# Antibody substitutions against an F5/8 type C domain

Our target was an F5/8 type C domain-containing protein from Terriglobia.

Target sequence: MAPAFLLPESTAREGGQGPEFRLDAHTRQPLLLTLGINRILEQESLEVSVWGSCDGKEWRPLVAFPPKSYCGKYHLTLDLARHSDVAMLRAQWTMSRWDQDRPQPLFGFYVYAEELQLHVAGAA

Starting antibody Fv, numbered sequentially along each chain: VH: QVQLQQSGAELVKPGASVKISCKASGYTFTNYFMNWVKQRPGKGLEWIGQIHTEKGHTNYNGKFKGKATLTADKSSSTAYMQFSSLTSEDSAVYFCARTADGDDDYFAYWGQGTTLTVSS VL: DIQMTQTTSSLSASLGDRVSISCRASQDVYNVLNWYQQKPDGTVKLLIHYNLILHSGVPSRFSGSGFGTDYSLTITNLEQEDIATYFCQQAFYLPKTFGAGTKLEIK

Backbone model:
């Protein structure tokens, strides 16, 4: 599988879902998923999950990032060998903001997928 | 190099308060969460809570809410954990631990630990 | 709270052995599972994060595996410096929770 964005960098104020991403038919390596958050307001939370489908009609959650309230690069691993029926992925997200005066959230974020490389050096 | 230097061992009586410090060096203190972990023999490790060192926002394990108070001093690059109303069950080794590279899901660097003994 | 169970509290092995340490979560933690090593002197180090990613500077003889609720840490070619207690930790749910630890001894 070539590295790709499941969700290109986007600015959002509400929950949503990204485009369908079709997997290479022979993808069996674990994936490293990166959630990059580069823009936020105060007092808000972003919940991102990666869903899979065999046919684009029936979707189920495969993995989920813990809720995030700060900018950063967050990681998650997905073992596609455990989901051999899955032919496509899609990012989905929800948001909340607990500032009752201005309840609408704002996140700038992306979701990136690549094959997990054993022995990848830690980030400097 | 990243270092977390904790304050020394404490021997205190029940009902007292104590404040444990964790001085950070070798990185920009305000870029990372600071976490605190309790270790009692036979109980393993318990996450106490975390503090966002720039904003001062805290998140506590409910078991320690009202017992522990986390603070951070940006000017001295030092995180603090204060306990109140100490009992013998608070006797433990306490660690501070820093996350990695804008990530808050694992503890890349740990302090040496501070032994707290609560004895009547 | 998510309970993390390491059923083996103590494990004895010989130099050069391959050992595996089990960790079970009370529900799915979505590979947000970390492994830490505590040496006899009390120092704690991160070994593996997100189940599969080896932390910088950790020997490649350490590896993580598993999914869902069942995870393992494997150490191959066991060395004297591997005498330690090993803890798993989930960080998907709050509060973050640890297993009780598995003490590894060389016989």
């Amino acid at each position: 599988m070539a590295p790709a964005f499941l969700l290109p960098e986007s600015t959002a104020r509400e929950g949503g879902q990204g485009p369908e991403f079709r997997l290479d038919a022979h993808t069996r390596q674990p994936l490293l998923l990166t959630l990059g958050i580069n823009r936020i307001l105060e007092q808000e939370s972003l919940e991102v999950s990666v869903w899979g489908s065999c046919d684009g009609k029936e979707w189920r959650p495969l993995v989920a990032f813990p809720p995030k309230s700060y900018c950063g690069k967050y990681h998650l691993t997905l073992d596609l060998a455990r989901h051999s029926d899955v032919a496509m992925l899609r990012a989905q997200w929800t948001m909340s903001r607990w500032d009752q005066d201005r309840p609408q959230p704002l996140f700038g974020f992306y979701v990136y997928a690549e094959e997990l490389q054993l022995h990848v050096a830690g980030a400097a | 190099q990243v270092q977390l230097q904790q304050s020394g061992a404490e021997l205190v009586k029940p009902g007292a308060s104590v404040k444990i410090s964790c001085k950070a060096s070798g990185y920009t203190f305000t870029n990372y969460f600071m976490n605190w972990v309790k270790q009692r023999p036979g109980k393993g490790l318990e996450w106490i809570g975390q503090i966002h060192t720039e904003k001062g926002h805290t998140n506590y394990n409910g078991k320690f809410k009202g017992k522990a108070t986390l603070t951070a001093d940006k000017s001295s690059s030092t995180a603090y954990m204060q306990f109140s109303s100490l009992t013998s069950e608070d006797s433990a080794v306490y660690f501070c631990a820093r996350t990695a590279d804008g990530d808050d899901d694992y503890f890349a660097y740990w302090g040496q630990g501070t032994t707290l003994t609560v004895s009547s | 709270d998510i309970q993390m169970t390491q059923t083996t509290s103590s494990l004895s092995a010989s130099l050069g052995d391959r050992v595996s340490i089990s960790c079970r979560a009370s529900q799915d933690v979505y590979n947000v599972l970390n492994w830490y090593q505590q040496k006899p002197d009390g120092t704690v180090k991160l070994l593996i994060h997100y189940n599969l990613i080896l932390h910088s500077g950790v020997p490649s003889r350490f590896s993580g595996s598993g999914f869902g609720t069942d995870y393992s840490l494997t150490i191959t070619n066991l060395e004297q410096e591997d005498i330690a207690t090993y803890f798993c930790q989930q960080a998907f749910y709050l509060p973050k929770t640890f297993g009780a630890g598995t003490k590894l001894e060389i016989k």

Every structure here, and every gain, loss or tie, was computed rather than measured.

## 1. VH F29S + K55E

We began with two substitutions. VH Phe29, in CDR-H1, had no lasting target contact, while Lys55, in CDR-H2, grazed target Glu42 and Tyr70.

With F29S + K55E, the binder's predicted hold tightened. The pose shifted, Glu55 settled against target Gln43, and Ser29 made no lasting contact. Removing a positive charge near Glu42 was no obvious gain, and we could not divide the credit between the substitutions. This variant became the parent, the design to beat.

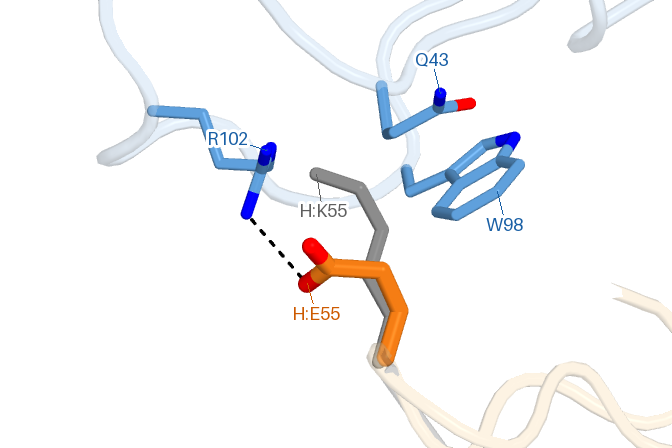
VH K55E with target Gln43, Trp98 and Arg102; the old side chain is gray, the new one orange and the target's residues blue. Throughout, dashed lines are the polar contacts of just the one model drawn; a bond that most other predictions lack is treated as absent in the text.

## 2. VH T99D

Next came Thr99, in CDR-H3, which had no regular contact with the target.

The binder was altered by T99D, and its modelled grip loosened. Asp99 found no target partner either, but the pose moved. Perhaps the added charge disturbed the loop from within. We kept the parent.

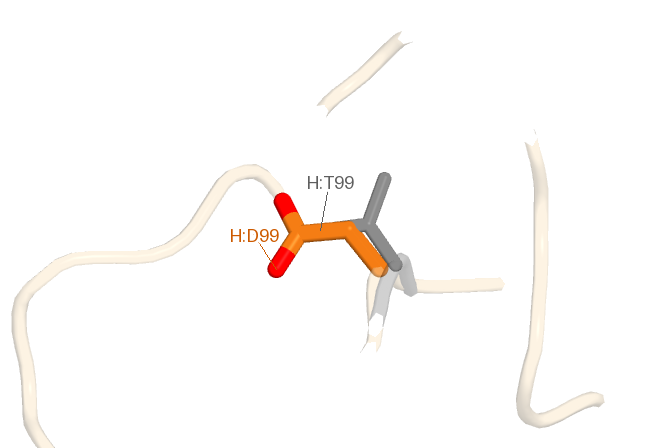
VH T99D, with no target residue near enough to be drawn.

## 3. VL N31L

Over in CDR-L1, Asn31 rested against Thr77, on a target strand.

Computationally, the binder carrying N31L bound far less favorably than the parent, and it was dropped. Leu31 still touched Thr77, so the contacts alone did not explain the loss. Leucine's side chain cannot hydrogen-bond, though, and may have been a poor neighbor for the threonine hydroxyl.

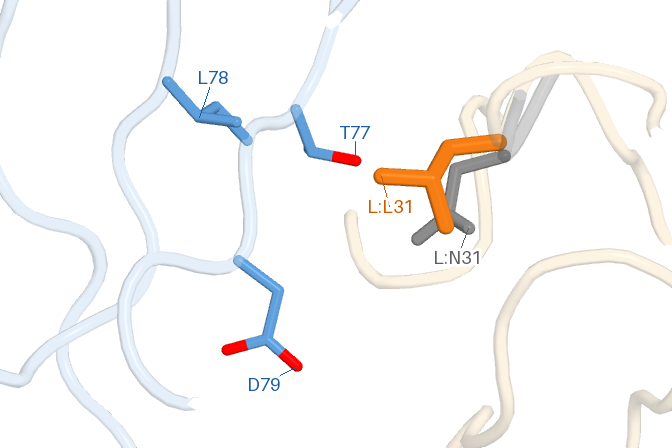
VL N31L with target Thr77, Leu78 and Asp79.

## 4. VH F33I

Phe33, in CDR-H1, lay against Tyr70, in a target loop.

With F33I, the predicted hold grew tighter. Ile33 kept that contact, although elsewhere VH Asp104 lost its salt bridge to target Lys68. Evidently this position did not need an aromatic ring, and a smaller hydrophobic group may have fitted the tyrosine better. We carried F33I forward.

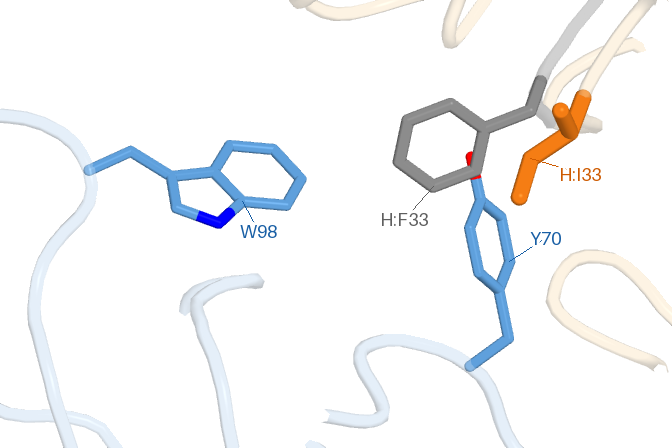
VH F33I with target Tyr70 and Trp98.

## 5. VH Y32N + H57S

Here, VH Tyr32 in CDR-H1 only brushed target Tyr70, and His57 in CDR-H2 leaned on target Trp98.

Y32N + H57S loosened the computed grip. Asn32 had no persistent contact, and Ser57 hydrogen-bonded to Tyr70 instead of touching Trp98. VL Asn31 and Tyr50 gained contacts along the target strand from His75 to Thr77. Losing the two rings may have cost more than those gains repaid. Neither substitution was kept.

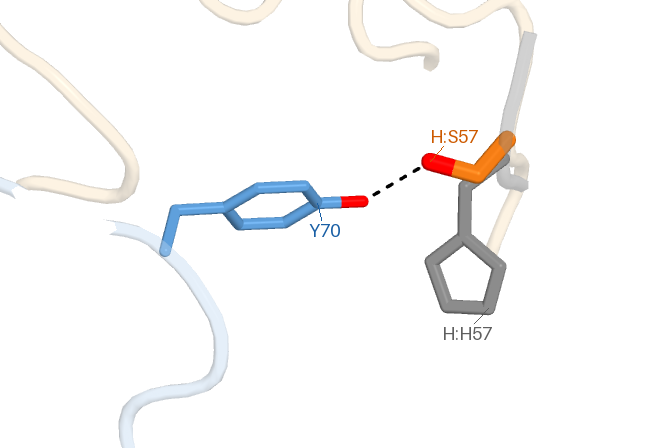
VH H57S with target Tyr70.

## 6. VH D103T + D104L

Now consider two CDR-H3 aspartates. Asp103 lay against target Lys68 and Tyr70, hydrogen-bonding to Lys68 through its own backbone and also to the backbone of target Ser69. Asp104 touched target Tyr74.

In the calculations, the binder carrying D103T + D104L bound much less favorably than the parent. It could not be placed reliably on the target, so we had no new contacts to read. Stripping negative charge from beside Lys68 was a plausible cause. Both aspartates stayed.

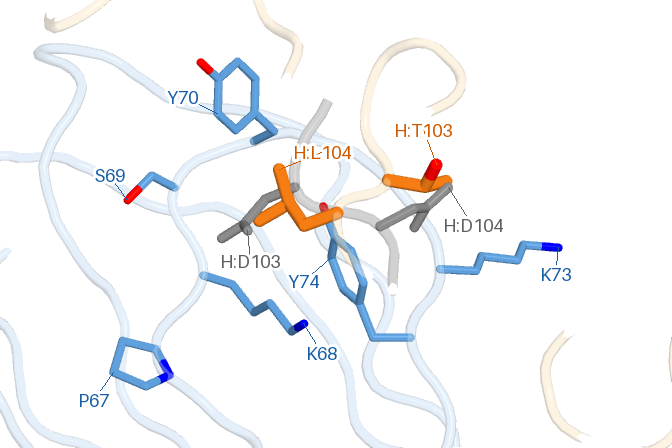
VH D103T + D104L, laid onto the parent's pose, with target residues including Lys68, Ser69, Tyr70 and Tyr74.

## 7. VH A100W

Ala100, also in CDR-H3, made no sustained contact with the target.

With A100W, the predicted hold was essentially unchanged. Trp100 did not engage the target either, although VL Asn31 gained a hydrogen bond to the backbone of target Thr77. The large ring apparently found room but nothing useful to touch. The parent stood.

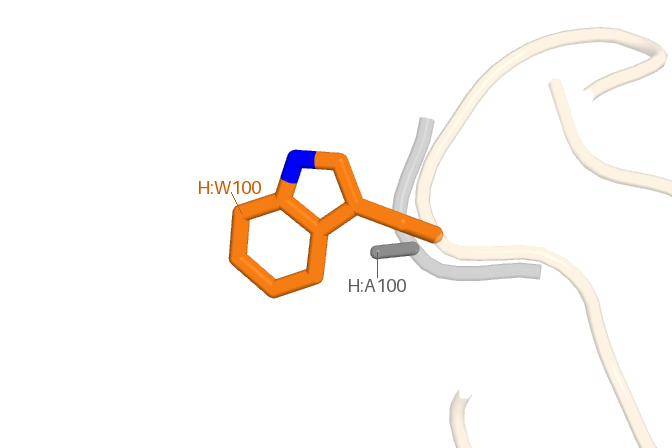
VH A100W, with no target residue within drawing range.

## 8. VH D103F

We returned to Asp103, with its contacts to target Lys68, Ser69 and Tyr70.

This time the binder was altered by D103F alone, and its predicted grip loosened sharply. Again, no trustworthy pose emerged. This variant isolated position 103 and suggested that a small, charged hydrogen-bond acceptor suited that target loop far better than a bulky hydrophobic ring. We retained aspartate.

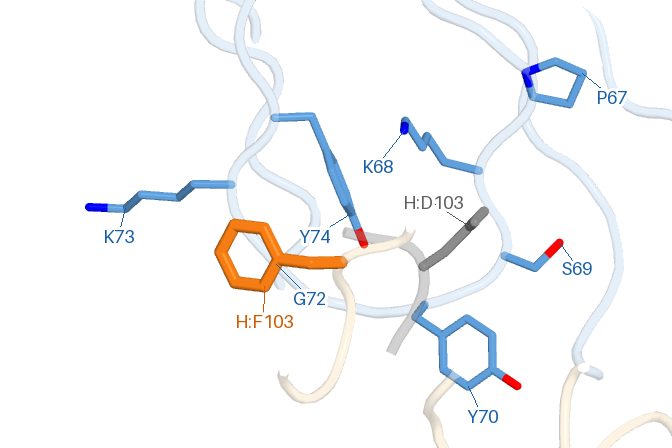
VH D103F, laid onto the parent's pose, with target residues including Lys68, Ser69 and Tyr70.

## 9. VH G102L

Next door in CDR-H3, Gly102 made only glancing contact with target Tyr70.

Computationally, the G102L binder fared far worse than the parent and was set aside. Leu102 met target Gly72, the pose shifted, and VL gained contacts with target Ala64, Leu76 and Thr77. Notice that added contacts did not guarantee a better design. Glycine probably allowed a close approach or a backbone turn that leucine could not.

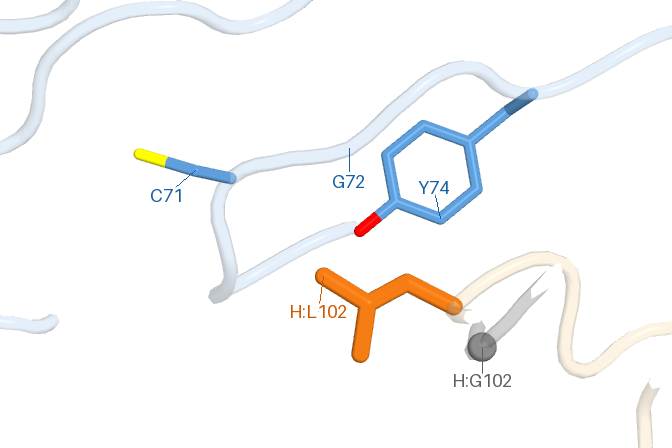
VH G102L with target Cys71, Gly72 and Tyr74.

## 10. VL Y30E + Y50R

VL Tyr30, in CDR-L1, rested on target Val63 and hydrogen-bonded through its backbone to target Thr77. Tyr50, in CDR-L2, lay against target His75.

With Y30E + Y50R, the modelled hold loosened greatly, and the binder's placement became uncertain. Glutamate may have been a poor partner for the hydrophobic valine, or arginine too long and charged for its site. We could not tell which, and took neither forward.

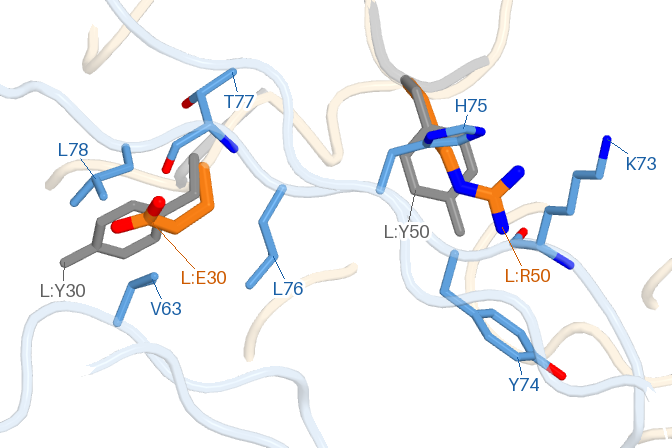
VL Y30E + Y50R, laid onto the parent's pose, with target residues including Val63, His75 and Thr77.

## 11. VL N31S + I53L

Recall that VL Asn31 touched target Thr77. Ile53, in CDR-L2, just reached target His75.

The binder was altered by N31S + I53L, and its predicted grip tightened. Ser31 kept the Thr77 contact and added a hydrogen bond to it, while Leu53 still only skimmed His75. Together with the leucine result at position 31, this suggested a preference there for a small polar group, although serine was not tested alone. Both substitutions entered the parent.

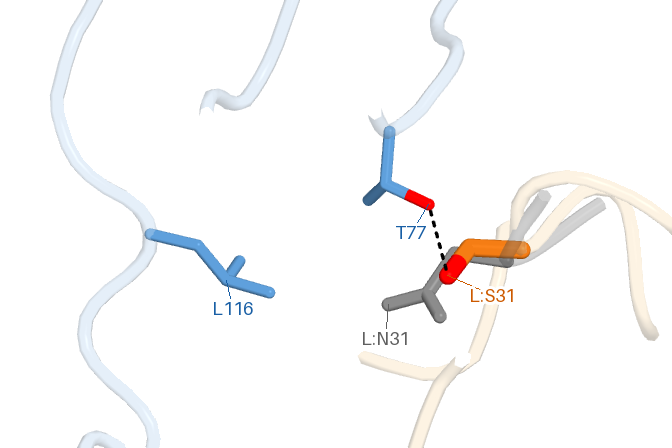
VL N31S with target Thr77 and Leu116.

## 12. VH G102Y

In this parent, VH Gly102 lightly touched target Tyr70, Cys71 and Tyr74.

By computation, the binder carrying G102Y bound far less favorably. Tyr102 merely grazed Cys71 and Tyr74, and the pose moved. VH Asn31 lost its contacts with target Gln43 and Tyr70, while VH Glu55 gained Tyr70 and VH Asp105 gained target Pro66. As with leucine, bulk seemed to displace the binder, so glycine stayed.

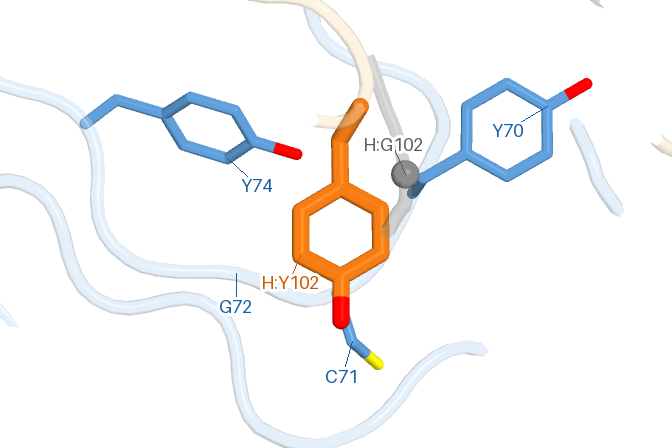
VH G102Y with target Tyr70, Cys71, Gly72 and Tyr74.

## 13. VL Y50Q

Back in CDR-L2, Tyr50 lay across target Tyr74 and His75.

With Y50Q, the predicted hold strengthened. Gln50 kept the His75 contact, and its backbone hydrogen-bonded to target Thr77. As the pose shifted, VH Glu55 engaged target Tyr70, VH His57 engaged both Tyr70 and Gln43, and VH Asn31 let go of those two residues. A slimmer, neutral side chain may have let both chains seat better. This became the parent.

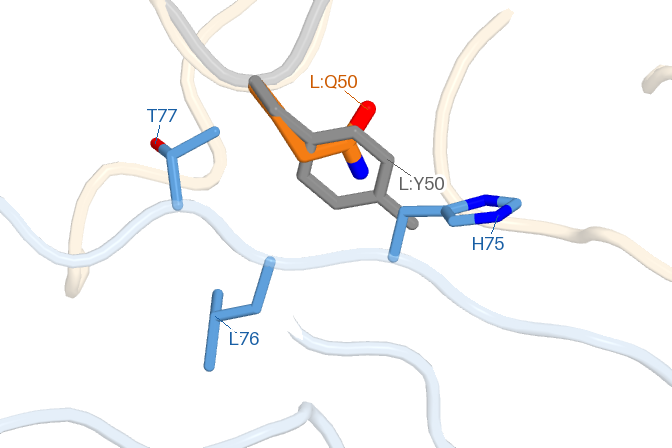
VL Y50Q with target His75, Leu76 and Thr77.

## 14. VH D104N + VL L52F

VH Asp104 by now had its salt bridge to target Lys68 back, and it also touched Tyr74. VL Leu52, in CDR-L2, nestled against target Pro30, Thr77 and Leu116.

These substitutions greatly loosened the computed grip. In a shifted pose, Asn104 lost the salt bridge but hydrogen-bonded to target Cys71, Lys73 and Tyr74. Phe52 touched target Leu116 and Leu118, leaving Pro30 and Thr77, and VL Val32 lost target Pro66. The missing charge, the larger ring, or both could have been responsible. The parent remained.

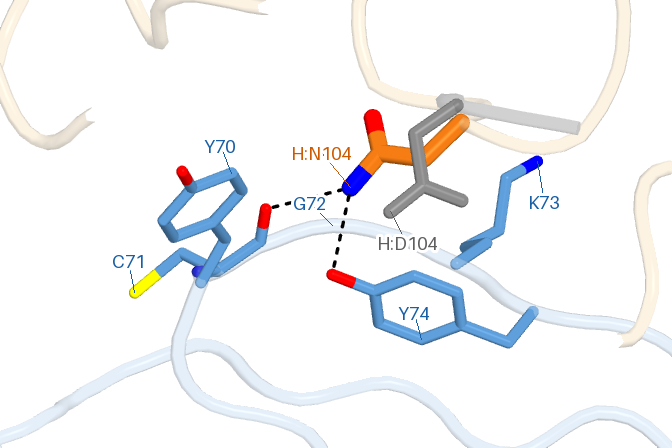
VH D104N with target Tyr70, Cys71, Gly72, Lys73 and Tyr74.

## 15. VH E55K + VL L53I

This variant restored two starting residues. In the parent, VH Glu55 touched target Tyr70, and VL Leu53 touched target Leu32, Thr77 and Leu116.

Computationally, the binder carrying E55K + L53I bound comparably to the parent. Lys55 still met Tyr70, Ile53 kept only Thr77, and VH His57 lost target Trp98. Both positions appeared tolerant, though opposing effects might have cancelled. We kept Glu55 and Leu53.

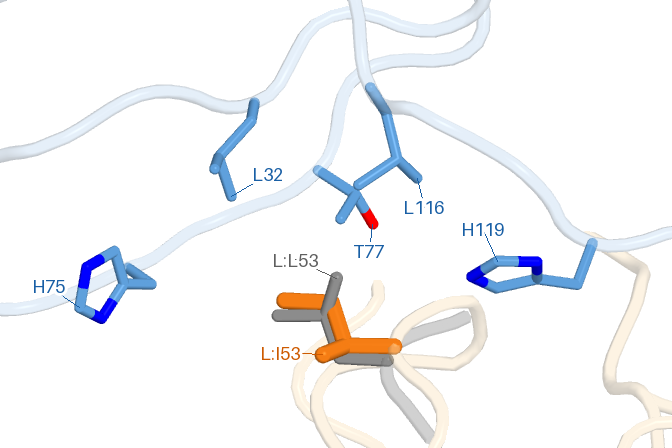
VL L53I with target Leu32, His75, Thr77, Leu116 and His119.

## What this target wanted

The best design was variant 13, carrying VH F29S + F33I + K55E and VL N31S + Y50Q + I53L. It was predicted to bind far better than the start, with a confidently modelled interface.

Final sequence: VH: QVQLQQSGAELVKPGASVKISCKASGYTSTNYIMNWVKQRPGKGLEWIGQIHTEEGHTNYNGKFKGKATLTADKSSSTAYMQFSSLTSEDSAVYFCARTADGDDDYFAYWGQGTTLTVSS VL: DIQMTQTTSSLSASLGDRVSISCRASQDVYSVLNWYQQKPDGTVKLLIHQNLLLHSGVPSRFSGSGFGTDYSLTITNLEQEDIATYFCQQAFYLPKTFGAGTKLEIK

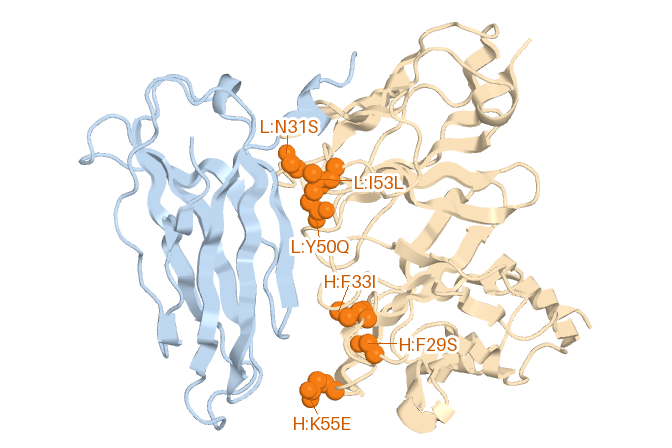
The final complex, with the target pale blue, the binder pale orange and side chains that differ from the start as orange spheres.

So what did the predictions favor? On VH, Ile33, His52, Glu55 and His57 surrounded target Tyr70, with a branched hydrophobic side chain preferred to phenylalanine at 33. In CDR-H3, they favored glycine at 102, whose backbone hydrogen-bonded with that of target Lys73, followed by an acidic stretch. Asp103 touched target Tyr74, while Asp104 and Asp105 formed salt bridges to target Lys68.

On VL, Tyr30, Val32 and Phe92 offered nonpolar surface to the target from Val63 to Pro66, and framework Phe67 rested on target Arg82. Leu52 and Leu53 covered target Thr77 and Leu116. The predictions favored neutral, polar glutamine at 50 and, less certainly, a small polar residue at 31.

They argued against bulk at VH 102, phenylalanine at VH 103, aspartate at VH 99 and leucine at VL 31. Removing the charge at VH 104, enlarging VL 52, shrinking VH 32 and 57, or charging VL 30 and 50 also looked risky, though each was tested only alongside another substitution.